Substitutions in a minibinder against a probable molybdenum cofactor guanylyltransferase

The target was a probable molybdenum cofactor guanylyltransferase from Mycobacteriaceae.

Target sequence: MAMAGIVLAGGASRRMGRDKATLVVRGQTLVERVVATVGTRCAPVFVVAAPGQGLPELSAQILRDEVRGVGPLLATARGLRAAAASGLEWAFVCAVDMPHLTVRIIDELAAAAFSSAADAVLPWDGRDHYLAGVYRTALAVRADELVAAGERSMRALVDAGDTQRIVMEQRRELTNVNTPQDLD

Starting binder sequence: MKKIFLVKHETPKGELWVSDDGKNFYPLDKKDAKELKKALESGLFKKVQKLLFKLIKKGKKEAQ

Predicted complex (target, then binder):
Amino acid sequence: MAMAGIVLAGGASRRMGRDKATLVVRGQTLVERVVATVGTRCAPVFVVAAPGQGLPELSAQILRDEVRGVGPLLATARGLRAAAASGLEWAFVCAVDMPHLTVRIIDELAAAAFSSAADAVLPWDGRDHYLAGVYRTALAVRADELVAAGERSMRALVDAGDTQRIVMEQRRELTNVNTPQDLD
Amino acid sequence: MKKIFLVKHETPKGELWVSDDGKNFYPLDKKDAKELKKALESGLFKKVQKLLFKLIKKGKKEAQ
């Protein structure tokens, strides 16, 4: 199964006064944990980071944003462009604050994507999980156009193309972690 | 594991299709599509699940 991985590590919220990507839980940063999981199914793995963001050593290629605070759409566009340049048709895109992500959910999404004409496949469990989805890397062009038009949200990208949602019950794998207590 | 799929096609009409097996997809008419879109925006999982079961059953009946 040939798919790139894109981990969005930039855009750490200053509301909490810390960078979520380097939050340490059970001896690993969130970014290390997510990259390790994604790397079991995806190659190459790209980590999209904010300008000057400190990251541990990773088995991934680091892509740095040129501008802070522009939202997930720009970061995704950069990752999809890099994946397309590497010859991959598909990429799994996820947030860094998903340490419970498993290969099983990645496999489910990939299987649906490979059997469909859709541009994107993502879970819906009461909300859309834009940053836990499989995307055609060709969407990079549309993502760039949307960013140039002033869009910042993943919703704009998903609404502009053919999208398949997998309706499922809430799963721990899709939870975002803000503090160490969220991991218990 | 039973999966329920919703597919949005990019067309002038923005067609919605539903499936419970990922193989057989059933198109929604305009009224049903509008109802499902509202349910999805509500975020009420049980409401969406119940509606999807109803729509898939309707689609299977109309296909045969």

All structures and outcomes described here were predicted by computation, and none was measured.

1. The first mutant carried L44I, in a binder loop where the leucine grazed target W124. When we introduced it, predicted binding stayed about level. The isoleucine made the same marginal contact, and the starting sequence remained the template, the best design so far.

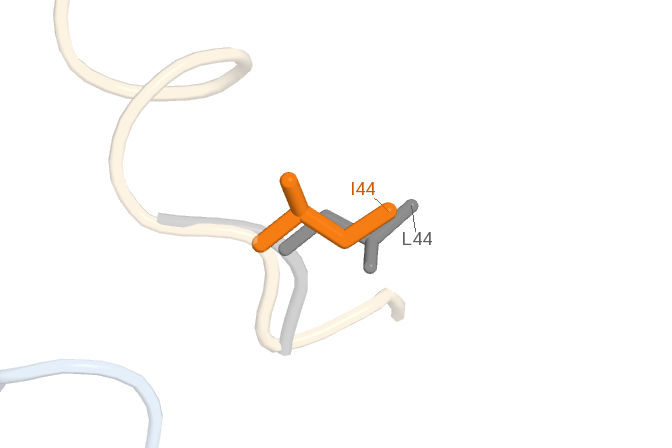
L44I, with the old side chain gray and the new one orange; target residues, blue in close-ups, were too distant to be drawn here. In every panel, a dashed line is a polar contact in that particular model; only those that persist from model to model count as bonds in the text.

2. L6G was paired with V48A. Loop residue L6 had brushed target Q164 and R165, while V48, in the second helix, rested on target W124. The pair was a setback for predicted binding and was dropped. G6 lay lightly against target Q164, R165 and I166, and A48 still met the tryptophan. Loss of nonpolar bulk or a floppier loop may have been responsible, but neither substitution was tested alone.

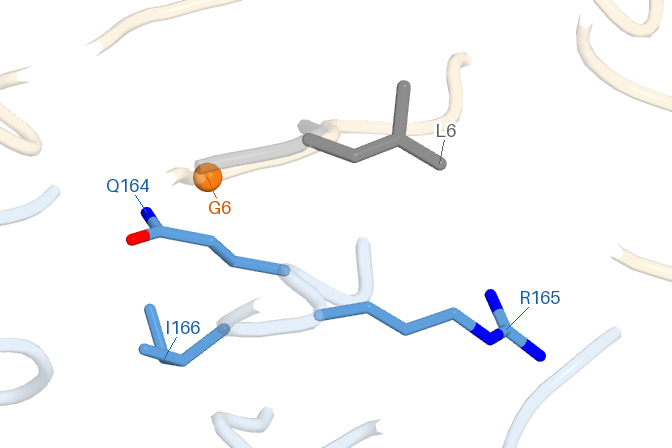
L6G, shown with target Q164, R165 and I166.

3. L44S and F45Y altered the loop leucine near target W124 and its neighbor in the second helix, which lay against target W124, V167, M168 and E169. With both, the models suggested, the binder might well bind more avidly, and this mutant became the template. Both positions kept their partners, and binder V48 gained contact with target V167. A tyrosine hydroxyl could suit this partly polar patch, and serine an exposed loop, but their contributions could not be separated.

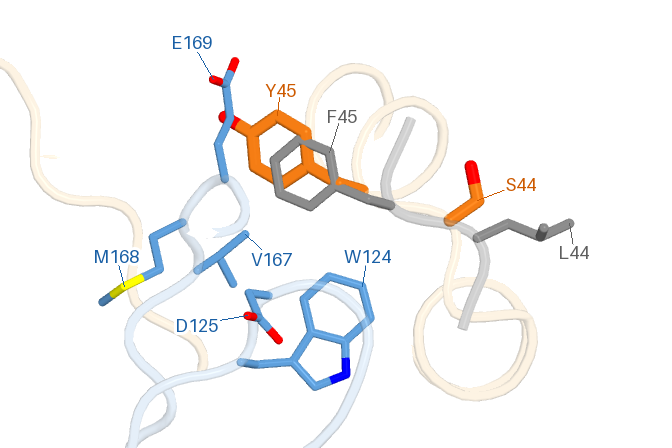
F45Y and L44S, shown with target W124, D125, V167, M168 and E169.

4. Y45H replaced the ring spanning target W124, V167, M168 and E169. Predicted binding worsened sharply, so tyrosine stayed. Histidine reached only target W124 and E169, although binder F5 gained packing against target V167. The smaller, more polar ring probably failed to cover the valine and methionine that both phenylalanine and tyrosine had reached.

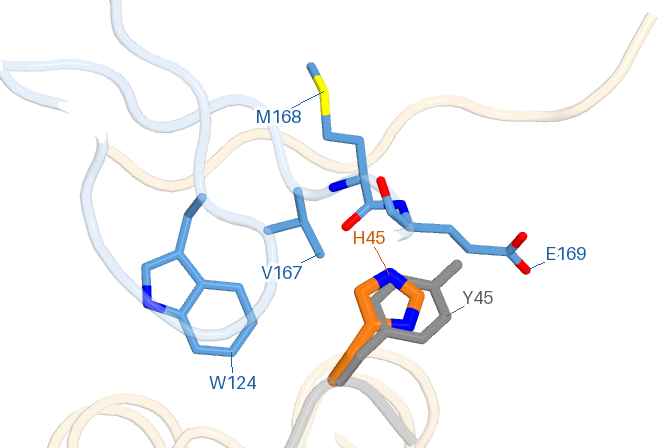
Y45H, shown with target W124, V167, M168 and E169.

5. H9G and T11F changed the first strand, where H9 had paired backbones with target T163, and T11 had touched target G161 and hydrogen-bonded to target D162. On introducing them, we saw looser predicted binding and kept neither. G9 preserved the pairing and added a backbone hydrogen bond to target D162, while F11 traded the threonine's contacts for packing against target R165. The lost polar contacts, or glycine's poor fit to a strand, could explain the decline.

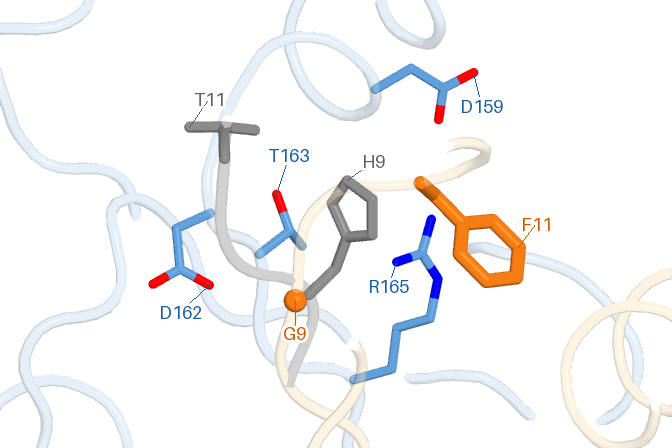
T11F and H9G near target D159, D162, T163 and R165, with the old binder laid onto the new pose.

6. T11S, at the same threonine beside target G161 and D162, came with F25H, at a loop residue resting on target Q164. Together they were a neutral change for computed binding, and the template stood. S11 hydrogen-bonded to both of the threonine's partners, while H25 only skimmed the glutamine. Keeping a hydroxyl and a ring may have been sufficient.

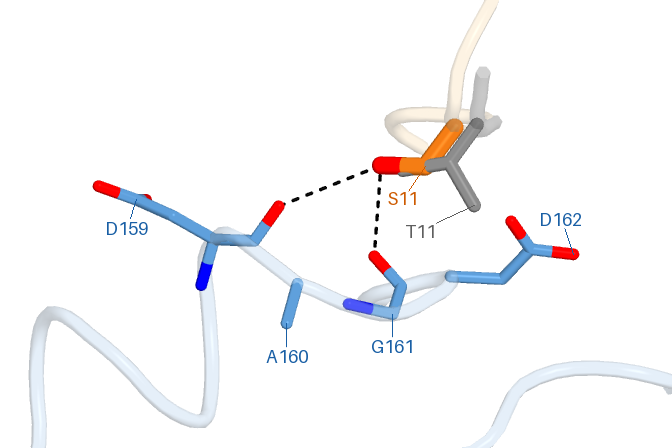
T11S, shown with target D159, A160, G161 and D162.

7. V7Q and E10K lay in the first strand, where V7 had paired backbones with target R165 and E10 had grazed target D162. With these, the binder was expected to bind much as before, and neither was retained. The pose shifted: Q7 packed against and hydrogen-bonded to target Q164, binder I4 replaced F5 as the backbone partner of target V167, and binder H9 lost its pairing. Gains and losses may have canceled. K10 scarcely met the aspartate, despite its complementary charge.

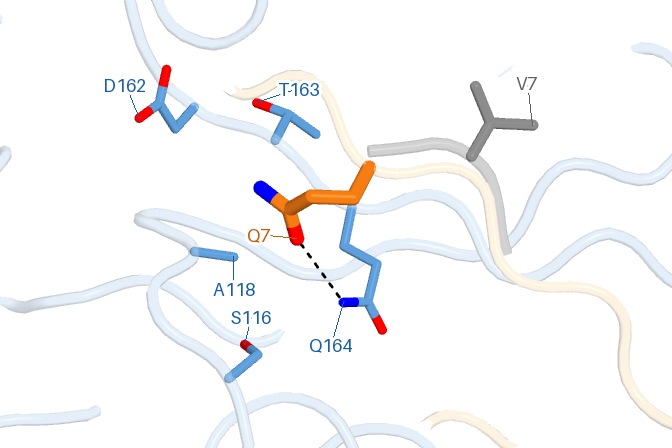
V7Q near target S116, A118, D162, T163 and Q164, with the old binder laid onto the new pose.

8. F5A shortened a loop residue whose backbone was hydrogen-bonded to that of target V167. Modeled binding worsened, and the template was unchanged. The backbone bond survived, but binder T11 lost its packing against target G161 and a hydrogen bond to target D162. A larger side chain at position 5 may have helped to seat the adjoining strand.

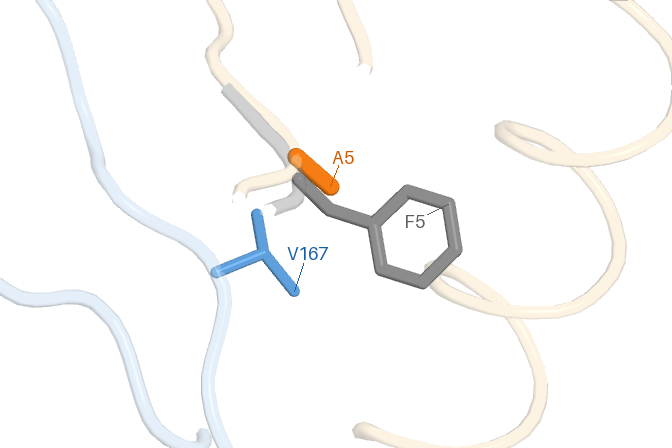
F5A, shown with target V167.

9. F25A removed the loop ring that leaned on target Q164. When we introduced it, predicted binding became far looser, so phenylalanine stayed. A25 had no lasting target contact, and binder T11 lost its hold on target G161 and D162. Since histidine had been tolerated alongside T11S with little contact, a ring here may have supported the binder's own shape as well.

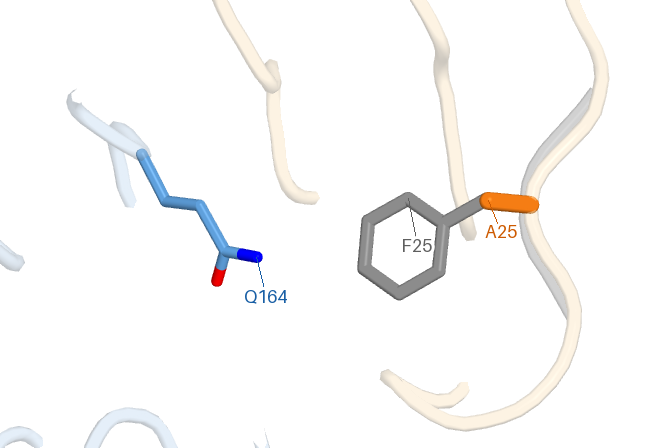
F25A, shown with target Q164.

10. V48S replaced the helical valine set against target W124 and V167. It was a severe setback for predicted binding and was discarded. S48 met only the tryptophan, and binder T11 lost some contact with target G161 and D162, although binder F5 gained packing against target V167. A small hydroxyl-bearing side chain was probably a poor match for this nonpolar surface.

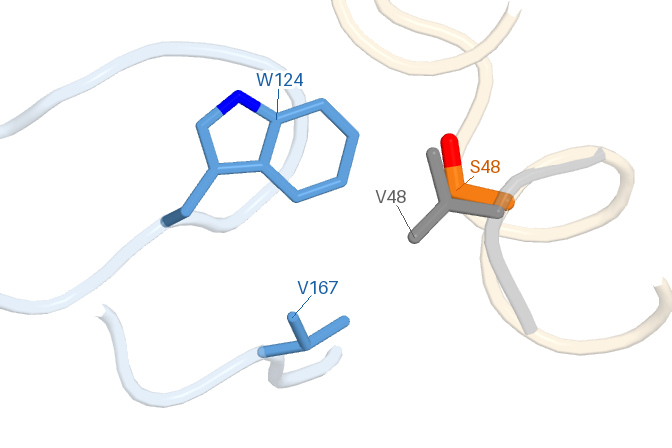
V48S, shown with target W124 and V167.

11. F5L altered the loop residue paired through its backbone with target V167. With leucine, the predictions indicated, the binder might well bind more avidly, and this mutant became the template. The pairing persisted, the backbone of binder G22 gained a hydrogen bond to target S115, and binder Y45 lost its packing against target W124. These contacts offered no clear explanation. Leucine perhaps supplied bulk that alanine lacked while fitting more easily than phenylalanine.

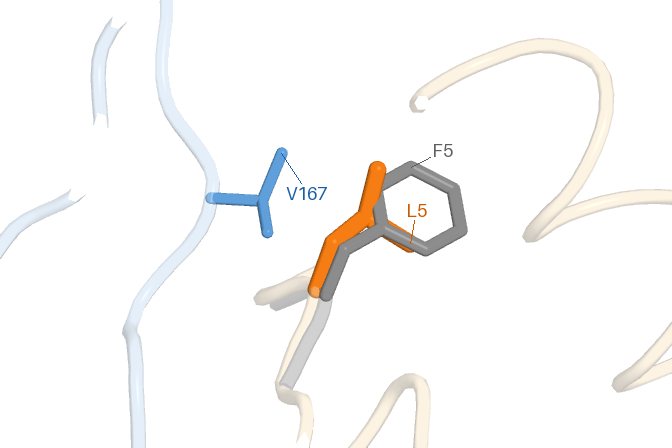
F5L, shown with target V167.

12. E10Y replaced the strand glutamate at the fringe of target D162. Predicted binding held, and the template kept glutamate. Y10 was equally peripheral, and binder T11 lost a hydrogen bond to that aspartate. As in the mutant containing E10K, removing the like charge brought no evident benefit, suggesting that any repulsion was weak.

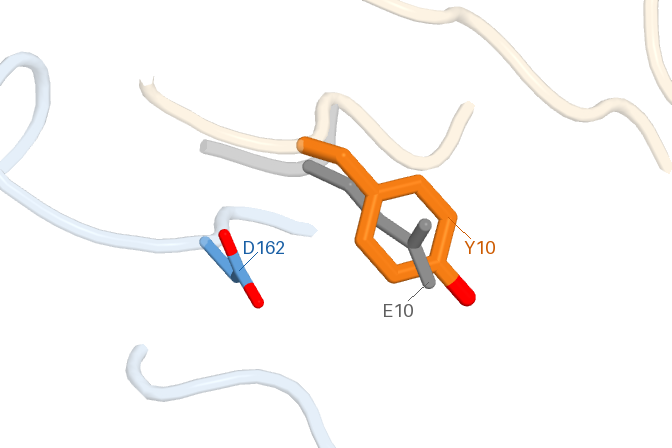
E10Y, shown with target D162.

13. K8I changed a first-strand lysine that had made only glancing contact with target T163 and Q164. On introducing it, we saw tighter predicted binding, and the mutant became the template. In a shifted pose, I8 paired backbones with target R165 and packed against target V167. Binder L6 took over the backbone bond to that valine from L5, and binder V7 settled against target Q164 and I166, as binder I4 and L6 left the latter. Isoleucine, nonpolar and well suited to strands, probably favored this new alignment of the chains.

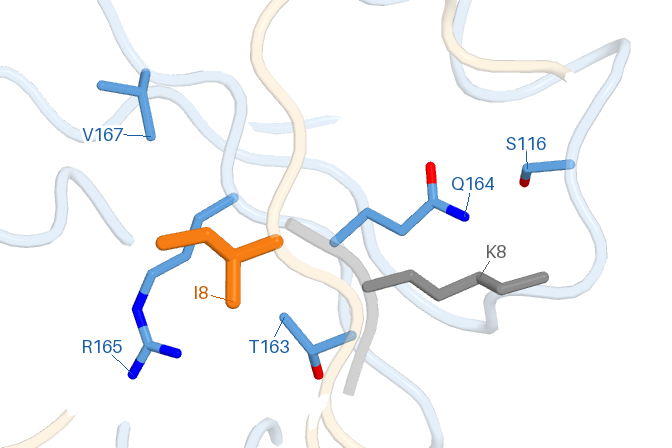
K8I, shown with target S116, T163, Q164, R165 and V167.

14. I4K was combined with V7I. Loop residue I4 by now had no persistent target contact, while strand residue V7 lay on target Q164 and I166. The pair was a neutral change for predicted binding and was not carried forward. K4 stayed clear of the target and I7 kept the valine's partners, which suggested room for either branched side chain.

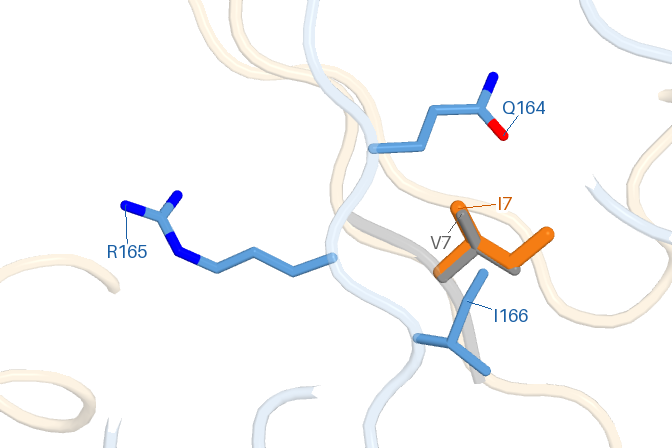
V7I, shown with target Q164, R165 and I166.

15. L40M replaced a first-helix leucine lying against target W124 and R165. With methionine, the binder was expected to bind about as before, and the template kept leucine. M40 retained the tryptophan contact but not the arginine contact, so covering the aromatic ring may have been this position's main contribution.

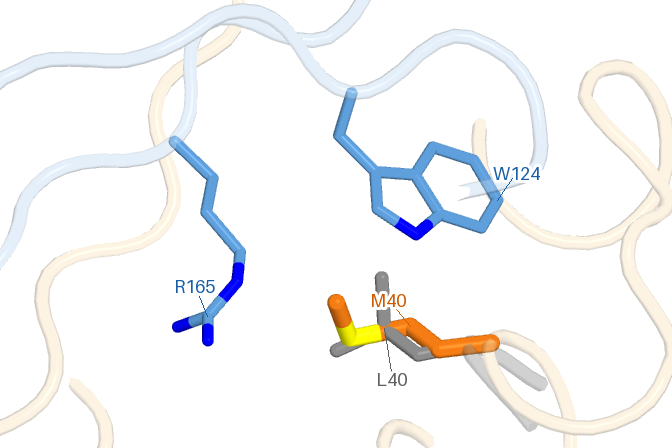
L40M, shown with target W124 and R165.

The best design was mutant 13, which carried F5L, K8I, L44S and F45Y. Its predicted binding was far better than that of the starting binder, and its interface was modeled with confidence.

Final binder sequence: MKKILLVIHETPKGELWVSDDGKNFYPLDKKDAKELKKALESGSYKKVQKLLFKLIKKGKKEAQ

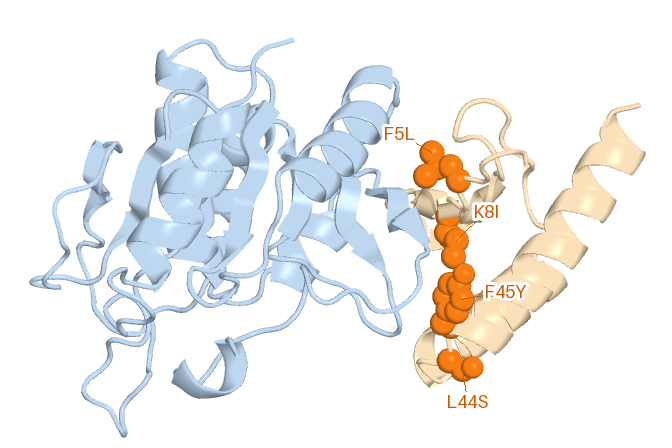
The whole final complex, with the target pale blue, the binder pale orange and the side chains that differ from the start as orange spheres.

Against this target, the predictions favored backbone pairing along a strand, reinforced by nonpolar side chains. In the final pose, binder L6, I8 and E10 paired with target V167, R165 and T163, respectively. Isoleucine was preferred to lysine at binder position 8, leucine did best of the residues tried at 5, and either valine or isoleucine served at 7. Binder H9 hydrogen-bonded to target D162 and Q164, and binder E10 formed a salt bridge with target R165, though neither was varied in that pose.

The predictions also favored nonpolar cover for target W124, V167 and M168, shared among leucine or methionine at binder position 40, a large aromatic ring such as tyrosine at 45, valine at 48 and the untested leucine at 52. A ring at binder position 25, beside target Q164, completed the arrangement. They argued most strongly against histidine at 45, serine at 48 and alanine at 25, and also against alanine at 5 and the pairs L6G with V48A and H9G with T11F.